# Interface mutations in a minibinder against an acyl carrier protein

## The starting design

The starting design is a 72-residue minibinder that lays two helices against an acyl carrier protein from Cyanophyceae. All structures and effects on binding described here are a model's plausible estimates, and none has been measured.

Target sequence: MIDEIKGLLEDVKGVPGFSKELSDSTNIIEDVKLDSLEMINFMLKIENELKVEIDFEQLEFSYFSSIKAFSEFLSKMKRLN

Starting binder sequence: GLREAIRDITRAIVEKLESAARTRAGYLARIKTDGSLEKEYREFELREIQELFNMLATRDRLIRELRAELAQ

Modelled complex:
């Protein structure tokens, strides 16, 4: 799931090769610095392409502290068909 | 009722996103002449992200409540 998250971050930023700059420890808030529009687009891409339903009641900023932490949070979410 | 509340929060989310797009353009233009605004813009965007997540969480809760009501 980590590689998929990196690919979706590249798609959102619109910079070819951006995903190659990312590591498992990259902080999505502080290092990638998504703005509000990019963040919503990212969340939609996560749900549509990774087939998960994000429960926003469980979502906390701390889960963005690394791509690995965010991947672990997503692994707990309900799967979509 | 719950249907109206869900419609209202969804409209508020859309309006906030539309406002964010205008705010972004304004800040980006001004940052070119005053680099100190970059910190202010980032702080604003972090608050916007948190508020959007809160609104989505509220919408999720209302949808869950509506589903429970309809199952009765």
């Amino acid at each position: 799931m980590i590689d998929e998250i990196k690919g979706l971050l590249e798609d959102v930023k619109g910079v070819p090769g951006f995903s190659k700059e990312l590591s498992d420890s990259t902080n999505i808030i502080e290092d990638v610095k998504l703005d509000s529009l990019e963040m919503i687009n990212f969340m939609l891409k996560i749900e549509n392409e990774l087939k998960v339903e994000i429960d926003f009641e469980q979502l906390e900023f701390s889960y963005f502290s690394s791509i690995k932490a965010f991947s672990e949070f997503l692994s707990k979410m309900k799967r979509l068909n | 009722g719950l249907r109206e509340a869900i419609r209202d929060i969804t409209r508020a989310i859309v309006e906030k996103l539309e406002s964010a797009a205008r705010t972004r353009a304004g800040y980006l233009a001004r940052i070119k002449t005053d680099g100190s605004l970059e910190k202010e813009y980032r702080e604003f965007e972090l608050r916007e992200i948190q508020e959007l997540f809160n609104m989505l969480a509220t919408r999720d809760r209302l949808i869950r409540e509506l589903r429970a009501e309809l199952a009765q």

On the binder's first helix, Leu17 and Ala20 rest against target Leu37, and Arg24 forms salt bridges with target Asp35 and Glu38. Along the second helix, binder Arg42 and Glu45 hydrogen-bond around the target loop from Lys33 to Asp35. Binder Ile49, Leu52, Phe53 and Leu56 then cover a hydrophobic surface, and binder Arg64 pairs with target Glu57.

Each candidate mutates the incumbent, the best binder so far, and is compared with it.

## Contacts around the Asp35 loop

Candidate 1 combines Ala21Val, Arg42Val, Gln50Gly and Arg61Gln, and its predicted affinity is far lower. The model cannot place it reliably, so its contacts are unknown. Valine cannot reproduce binder Arg42's hydrogen bonds to the backbone of target Ile29 and Leu34, and glycine may weaken the second helix.

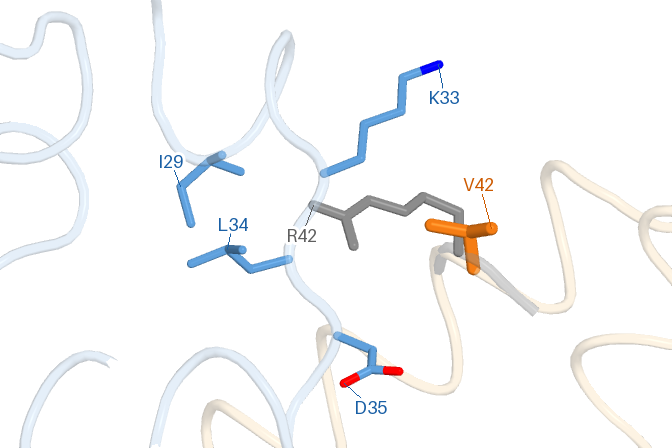
Arg42Val, overlaid on the earlier pose, near target Ile29, Lys33, Leu34 and Asp35, with the old side chain gray, the new one orange and target residues blue. Throughout, dashed lines are the polar contacts of just the one model drawn; the text goes by what most predictions agree on, which may be fewer bonds.

Candidate 2, Arg24Phe with Glu45Met, scores far below the incumbent and has no dependable binding mode. Binder Arg24 supplies salt bridges and Glu45 hydrogen-bonds to target Ser36. Hydrophobic replacements probably leave these polar target groups without partners.

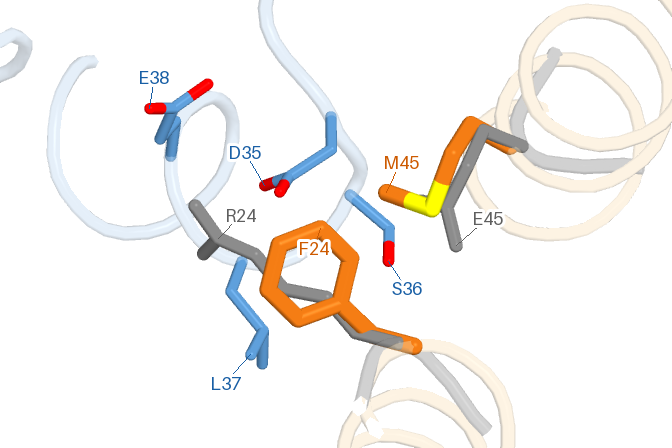
Glu45Met and Arg24Phe, overlaid on the earlier pose, beside target Asp35, Ser36, Leu37 and Glu38.

Candidate 3 pairs Arg24Leu with Ala57Val, for a large predicted loss. Its placement is uncertain, but leucine cannot offset the charge of target Asp35 and Glu38. Valine also adds bulk where binder Ala57 sits against target Phe56 and Glu57.

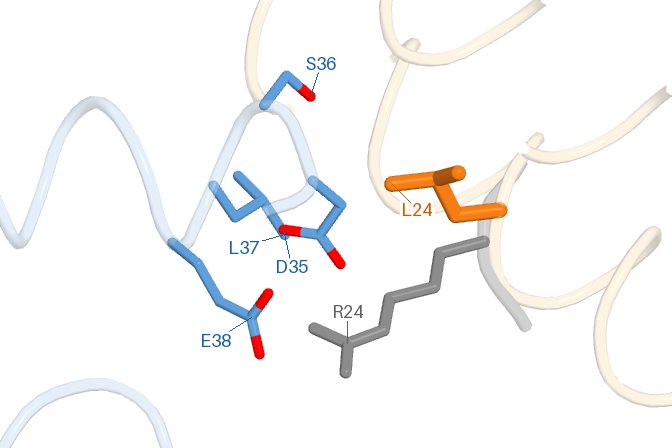
Arg24Leu, overlaid on the earlier pose, beside target Asp35, Ser36, Leu37 and Glu38.

## The hydrophobic surface and its polar rim

Candidate 4 carries Glu45Asp, Gln50Pro, Phe53Tyr and Ala57Lys and is far inferior by the score, with no credible pose. Proline probably disrupts the second helix. Tyrosine also adds a hydroxyl where binder Phe53 nestles among target Met39, Met43, Phe56, Leu59, Phe61 and Phe64.

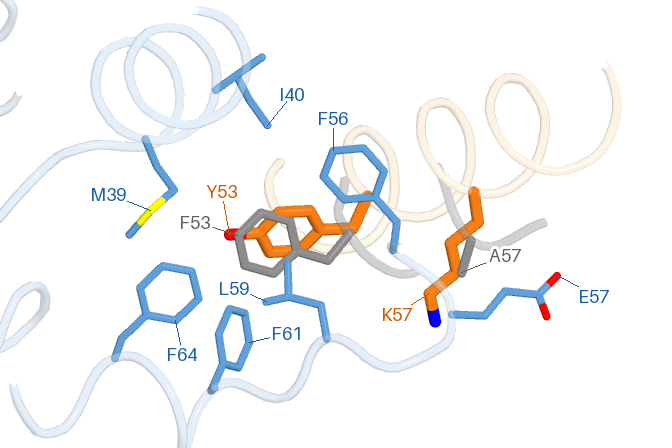
Phe53Tyr and Ala57Lys with target Met39, Ile40, Phe56, Glu57, Leu59, Phe61 and Phe64.

Candidate 5, with Ala21Met, Arg42Lys, Glu48His and Arg64Tyr, is predicted to destabilize the complex severely. No reliable arrangement emerges. Tyrosine forfeits the salt bridge to target Glu57, while lysine keeps the charge at binder position 42 but may not bridge the target backbone as arginine does.

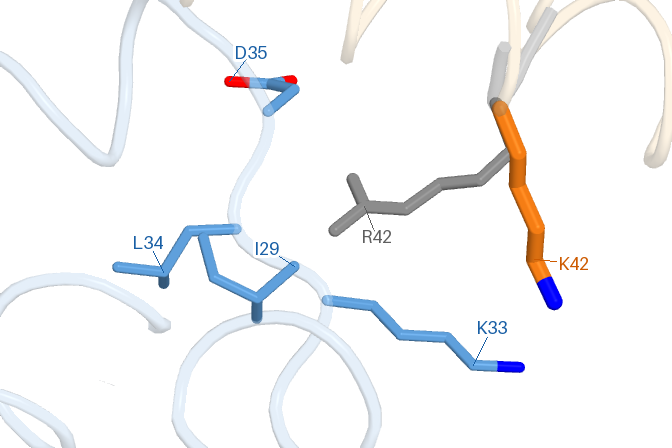
Arg42Lys, overlaid on the earlier pose, near target Ile29, Lys33, Leu34 and Asp35.

For candidate 6, comprising Arg24Asn, Glu45Tyr, Glu48Gln and Phe53Val, predicted affinity is much lower. Its docking is unresolved. Valine is probably too small for the pocket that binder Phe53 fills, and the side chains that engage target Asp35 and Ser36 change at the same time.

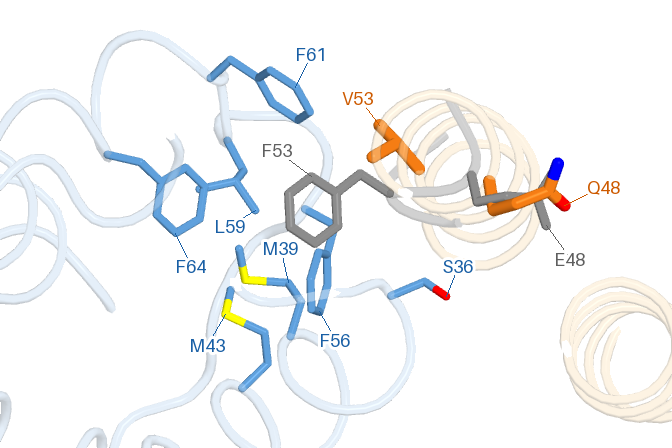
Phe53Val and Glu48Gln, overlaid on the earlier pose, with target Ser36, Met39, Met43, Phe56, Leu59, Phe61 and Phe64.

Candidate 7 joins Arg42Lys to Phe53Lys and scores far below the incumbent, again without a trustworthy pose. Burying a charge among the target's methionines and phenylalanines is the likely cost, although the two mutations are not separated.

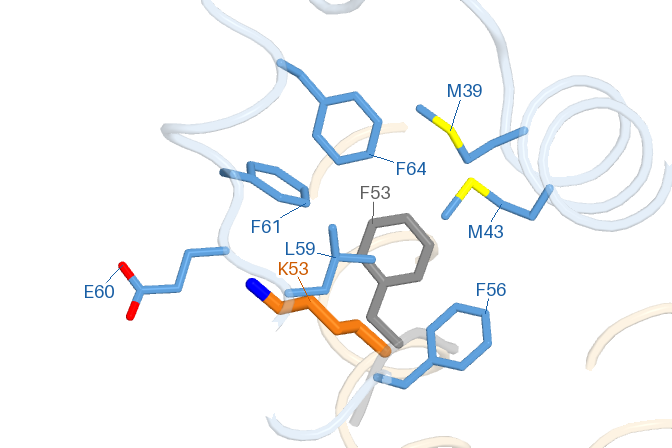
Phe53Lys, overlaid on the earlier pose, among target Met39, Met43, Phe56, Leu59, Glu60, Phe61 and Phe64.

## Around target Phe56

Candidate 8, Gly26Glu with Leu56Ile, yields a predicted gain and becomes the incumbent. Binder Ile56 lies against target Phe56, as leucine did. Binder Glu26 makes no lasting target contact, though replacing glycine may steady the first helix. Binder Asp60 loses both its unfavorable proximity to target Asp55 and a hydrogen bond to the backbone of target Phe56. These contacts do not clearly explain the gain.

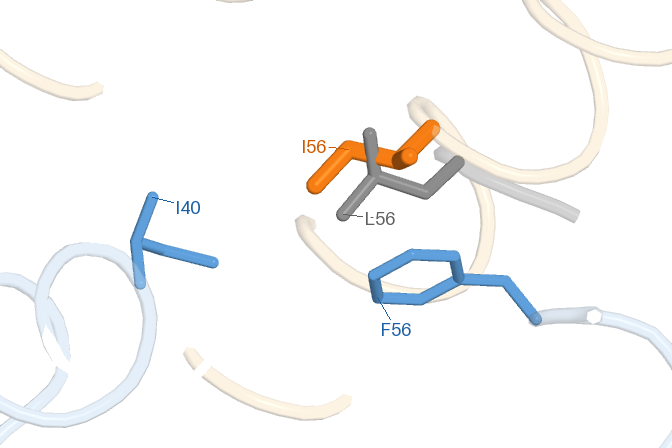
Leu56Ile beside target Ile40 and Phe56.

Candidate 9 introduces Lys16His, Glu48Asn, Asp60Lys and Arg67Lys and is far superior by the score, so all four are carried forward. Binder Asp60 only grazed the target, whereas Lys60 forms a salt bridge with target Glu47 and leans on target Phe56. Lysine's hydrocarbon stem and charged tip suit this boundary between aromatic and acidic surface, making it a plausible but unisolated cause. Binder positions 16 and 67 remain without steady contacts, and position 48 still just brushes target Ser36.

Elsewhere, binder Arg24 gains a hydrogen bond to target Ser36 and binder Ile56 reaches target Ile40, while binder Leu17, Ala20 and Ile49 lose some packing.

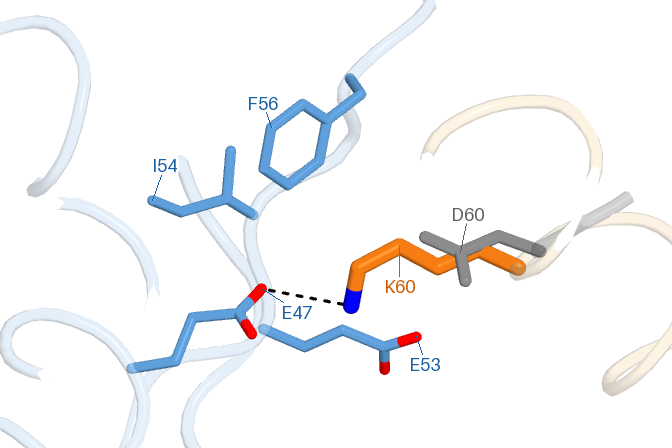
Asp60Lys with target Glu47, Glu53, Ile54 and Phe56.

## The middle of the second helix

Candidate 10 makes Tyr41His, Ile49Phe, Gln50Ala and Ile56Val, at a large predicted loss, and cannot be placed with confidence. Binder Ile49 fits against target Ser36, Met39 and Phe61, where a ring may be too bulky. Valine may also shorten the binder's reach toward target Ile40 and Phe56.

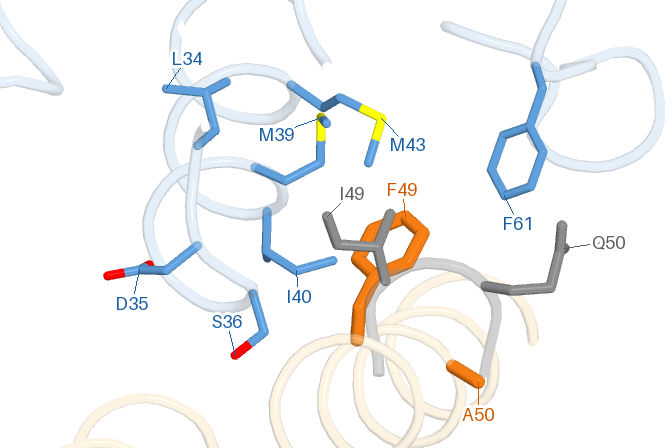
Ile49Phe and Gln50Ala with target Leu34, Asp35, Ser36, Met39, Ile40, Met43 and Phe61.

Candidate 11, Asn48Ala with Ile56Leu, scores about level with the incumbent, which is retained. Binder Ala48 stays marginal to target Ser36, and leucine covers target Ile40 and Phe56 as isoleucine does. Either isomer appears to serve at binder position 56.

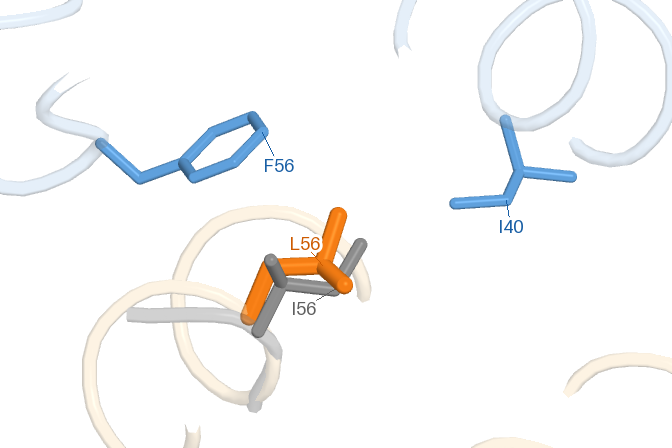
Ile56Leu beside target Ile40 and Phe56.

Candidate 12 combines Arg42His and Gln50Tyr, leaving predicted affinity essentially unchanged, and is not adopted. Binder His42 gives up arginine's backbone hydrogen bonds but packs against target Ile29 and Glu30 and hydrogen-bonds to the latter, which may compensate. Binder Tyr50, like glutamine, only skims target Phe61.

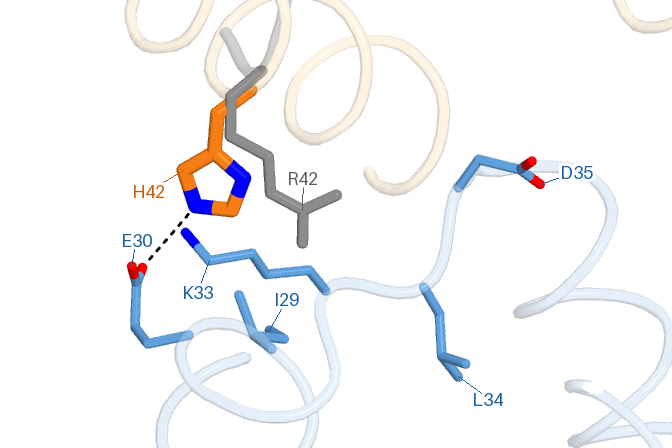
Arg42His near target Ile29, Glu30, Lys33, Leu34 and Asp35.

## The pocket at Met39 and the approach to Ser36

Candidate 13, Leu17Ile with Phe53Met, is predicted to destabilize the complex greatly. Binder Ile17 still meets target Leu37, but Met53 loses the ring's contacts with target Ile40, Phe61 and Phe64. Binder Arg24 also loses its hydrogen bond to target Ser36. Hydrophobicity alone seems insufficient in this pocket, where a broad ring reaches more of the lining.

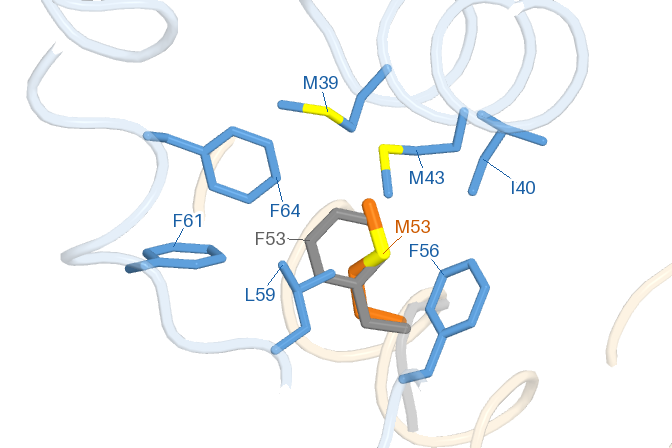
Phe53Met among target Met39, Ile40, Met43, Phe56, Leu59, Phe61 and Phe64.

Candidate 14 pairs Glu45Met with Asn48Lys and is far inferior by the score, with no settled binding mode. Although binder Glu45 lies near the like charge of target Asp35, it hydrogen-bonds to both the backbone and side chain of target Ser36. Losing those bonds probably outweighs any relief of repulsion.

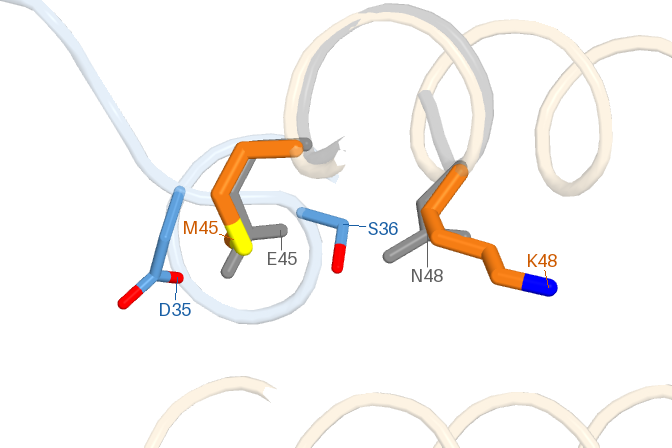
Glu45Met and Asn48Lys, overlaid on the earlier pose, beside target Asp35 and Ser36.

In candidate 15, Leu52Asn and Phe53Met bring a large predicted loss. Binder Asn52 still touches target Ile40, but now sets a polar amide against it. Binder Met53 retains only target Met39 and Leu59, again suggesting an underfilled pocket. Binder Arg24 trades its hydrogen bond to target Ser36 for a salt bridge with target Glu38.

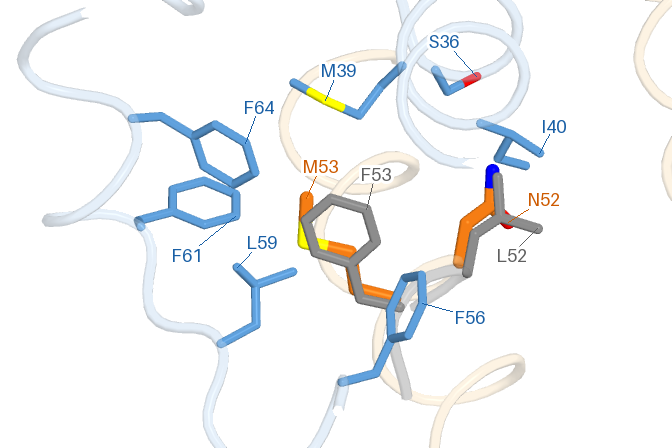
Phe53Met and Leu52Asn with target Ser36, Met39, Ile40, Phe56, Leu59, Phe61 and Phe64.

## The loop and the adjoining hydrophobic contacts

Candidate 16 carries Leu17Phe, Arg42Glu, Glu45Asp and Ala57Val and scores far below the incumbent. Its position on the target is indeterminate. Binder Glu42 would face backbone carbonyls and nearby acids without a hydrogen-bond donor, and the shorter Asp45 may not reach target Ser36.

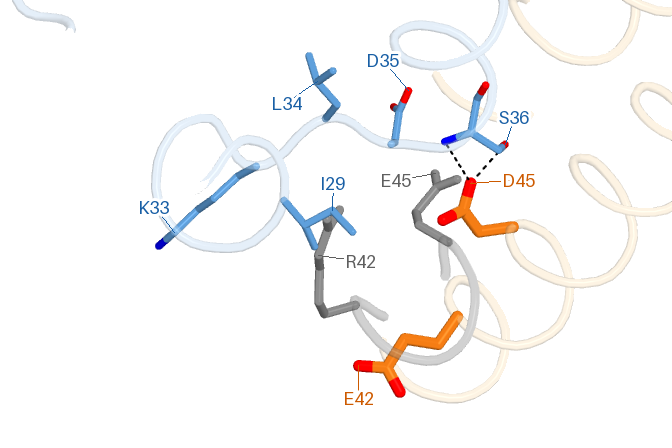
Glu45Asp and Arg42Glu near target Ile29, Lys33, Leu34, Asp35 and Ser36.

With Arg24Ile and Ile49Leu, candidate 17 has much lower predicted affinity. Binder Ile24 packs against target Asp35 and Leu37 but loses the salt bridge to Asp35 and the hydrogen bond to target Ser36. Binder Leu49 keeps isoleucine's partners and adds target Ile40. The neighbors also shift: binder Arg42 releases target Lys33 and Leu34 and pairs with target Glu30, while binder Phe53 loses target Met43. Both the missing charge and this rearrangement may contribute.

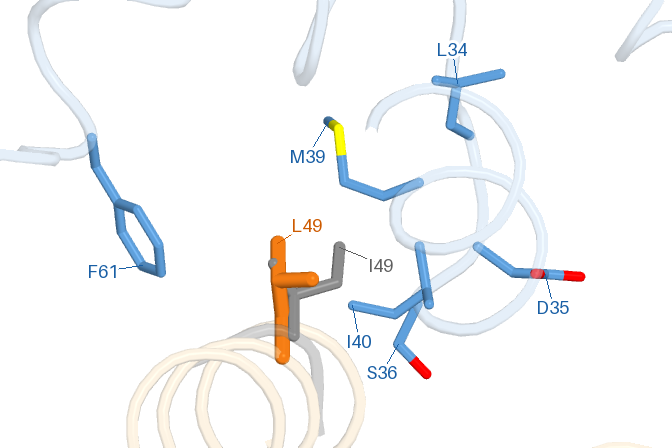
Ile49Leu with target Leu34, Asp35, Ser36, Met39, Ile40 and Phe61.

Candidate 18, Phe53Tyr with Ile56Pro, is predicted to destabilize the complex strongly and yields no reliable pose. Proline probably distorts the binder helix where it meets target Ile40 and Phe56, so the cost of tyrosine's hydroxyl remains uncertain.

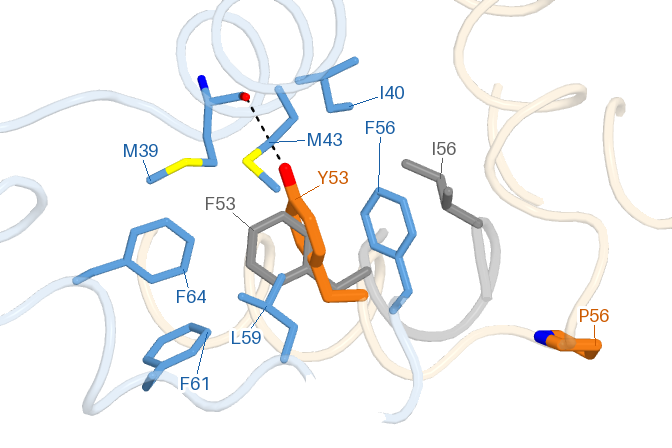
Phe53Tyr and Ile56Pro with target Met39, Ile40, Met43, Phe56, Leu59, Phe61 and Phe64.

## The resulting interface

The best design is candidate 9, which carries Lys16His, Gly26Glu, Glu48Asn, Leu56Ile, Asp60Lys and Arg67Lys. It scores far above the starting design, and its interface is predicted with confidence.

Final binder sequence: GLREAIRDITRAIVEHLESAARTRAEYLARIKTDGSLEKEYREFELRNIQELFNMIATRKRLIRELKAELAQ

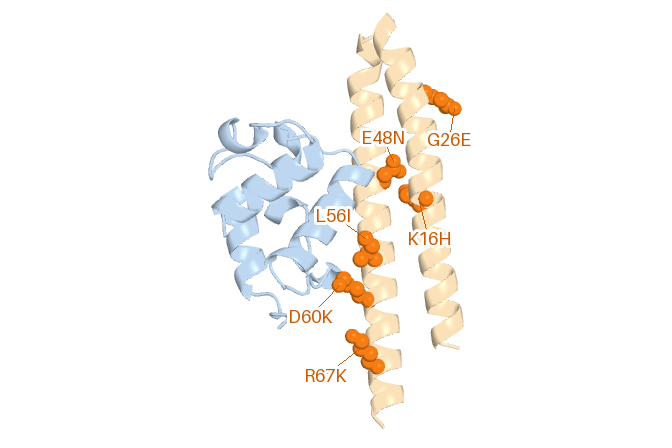
The final complex, with the target pale blue, the binder pale orange and side chains that differ from the start as orange spheres.

The predictions favor a hydrophobic center flanked by specific polar contacts, although every candidate changes several residues, so individual roles are inferred. At the center, they favor binder Phe53 in the pocket lined by target Met39, Ile40, Met43, Phe56, Leu59, Phe61 and Phe64. Aliphatic binder residues surround it: Leu17, Ile49, Leu52, isoleucine or leucine at 56, and a small Ala57.

On one flank, they favor binder Arg24 against target Asp35, binder Glu45 bonded to target Ser36, and a hydrogen-bonding arginine or histidine at binder position 42. On the other, they favor positive charge, with binder Lys60 and Arg64 meeting target Glu47 and Glu57. Binder positions 48 and 50 appear more permissive.

The predictions argue against smaller, flexible or charged replacements for binder Phe53, hydrophobic replacements for binder Arg24 or Glu45, and proline or glycine in the middle of the second helix.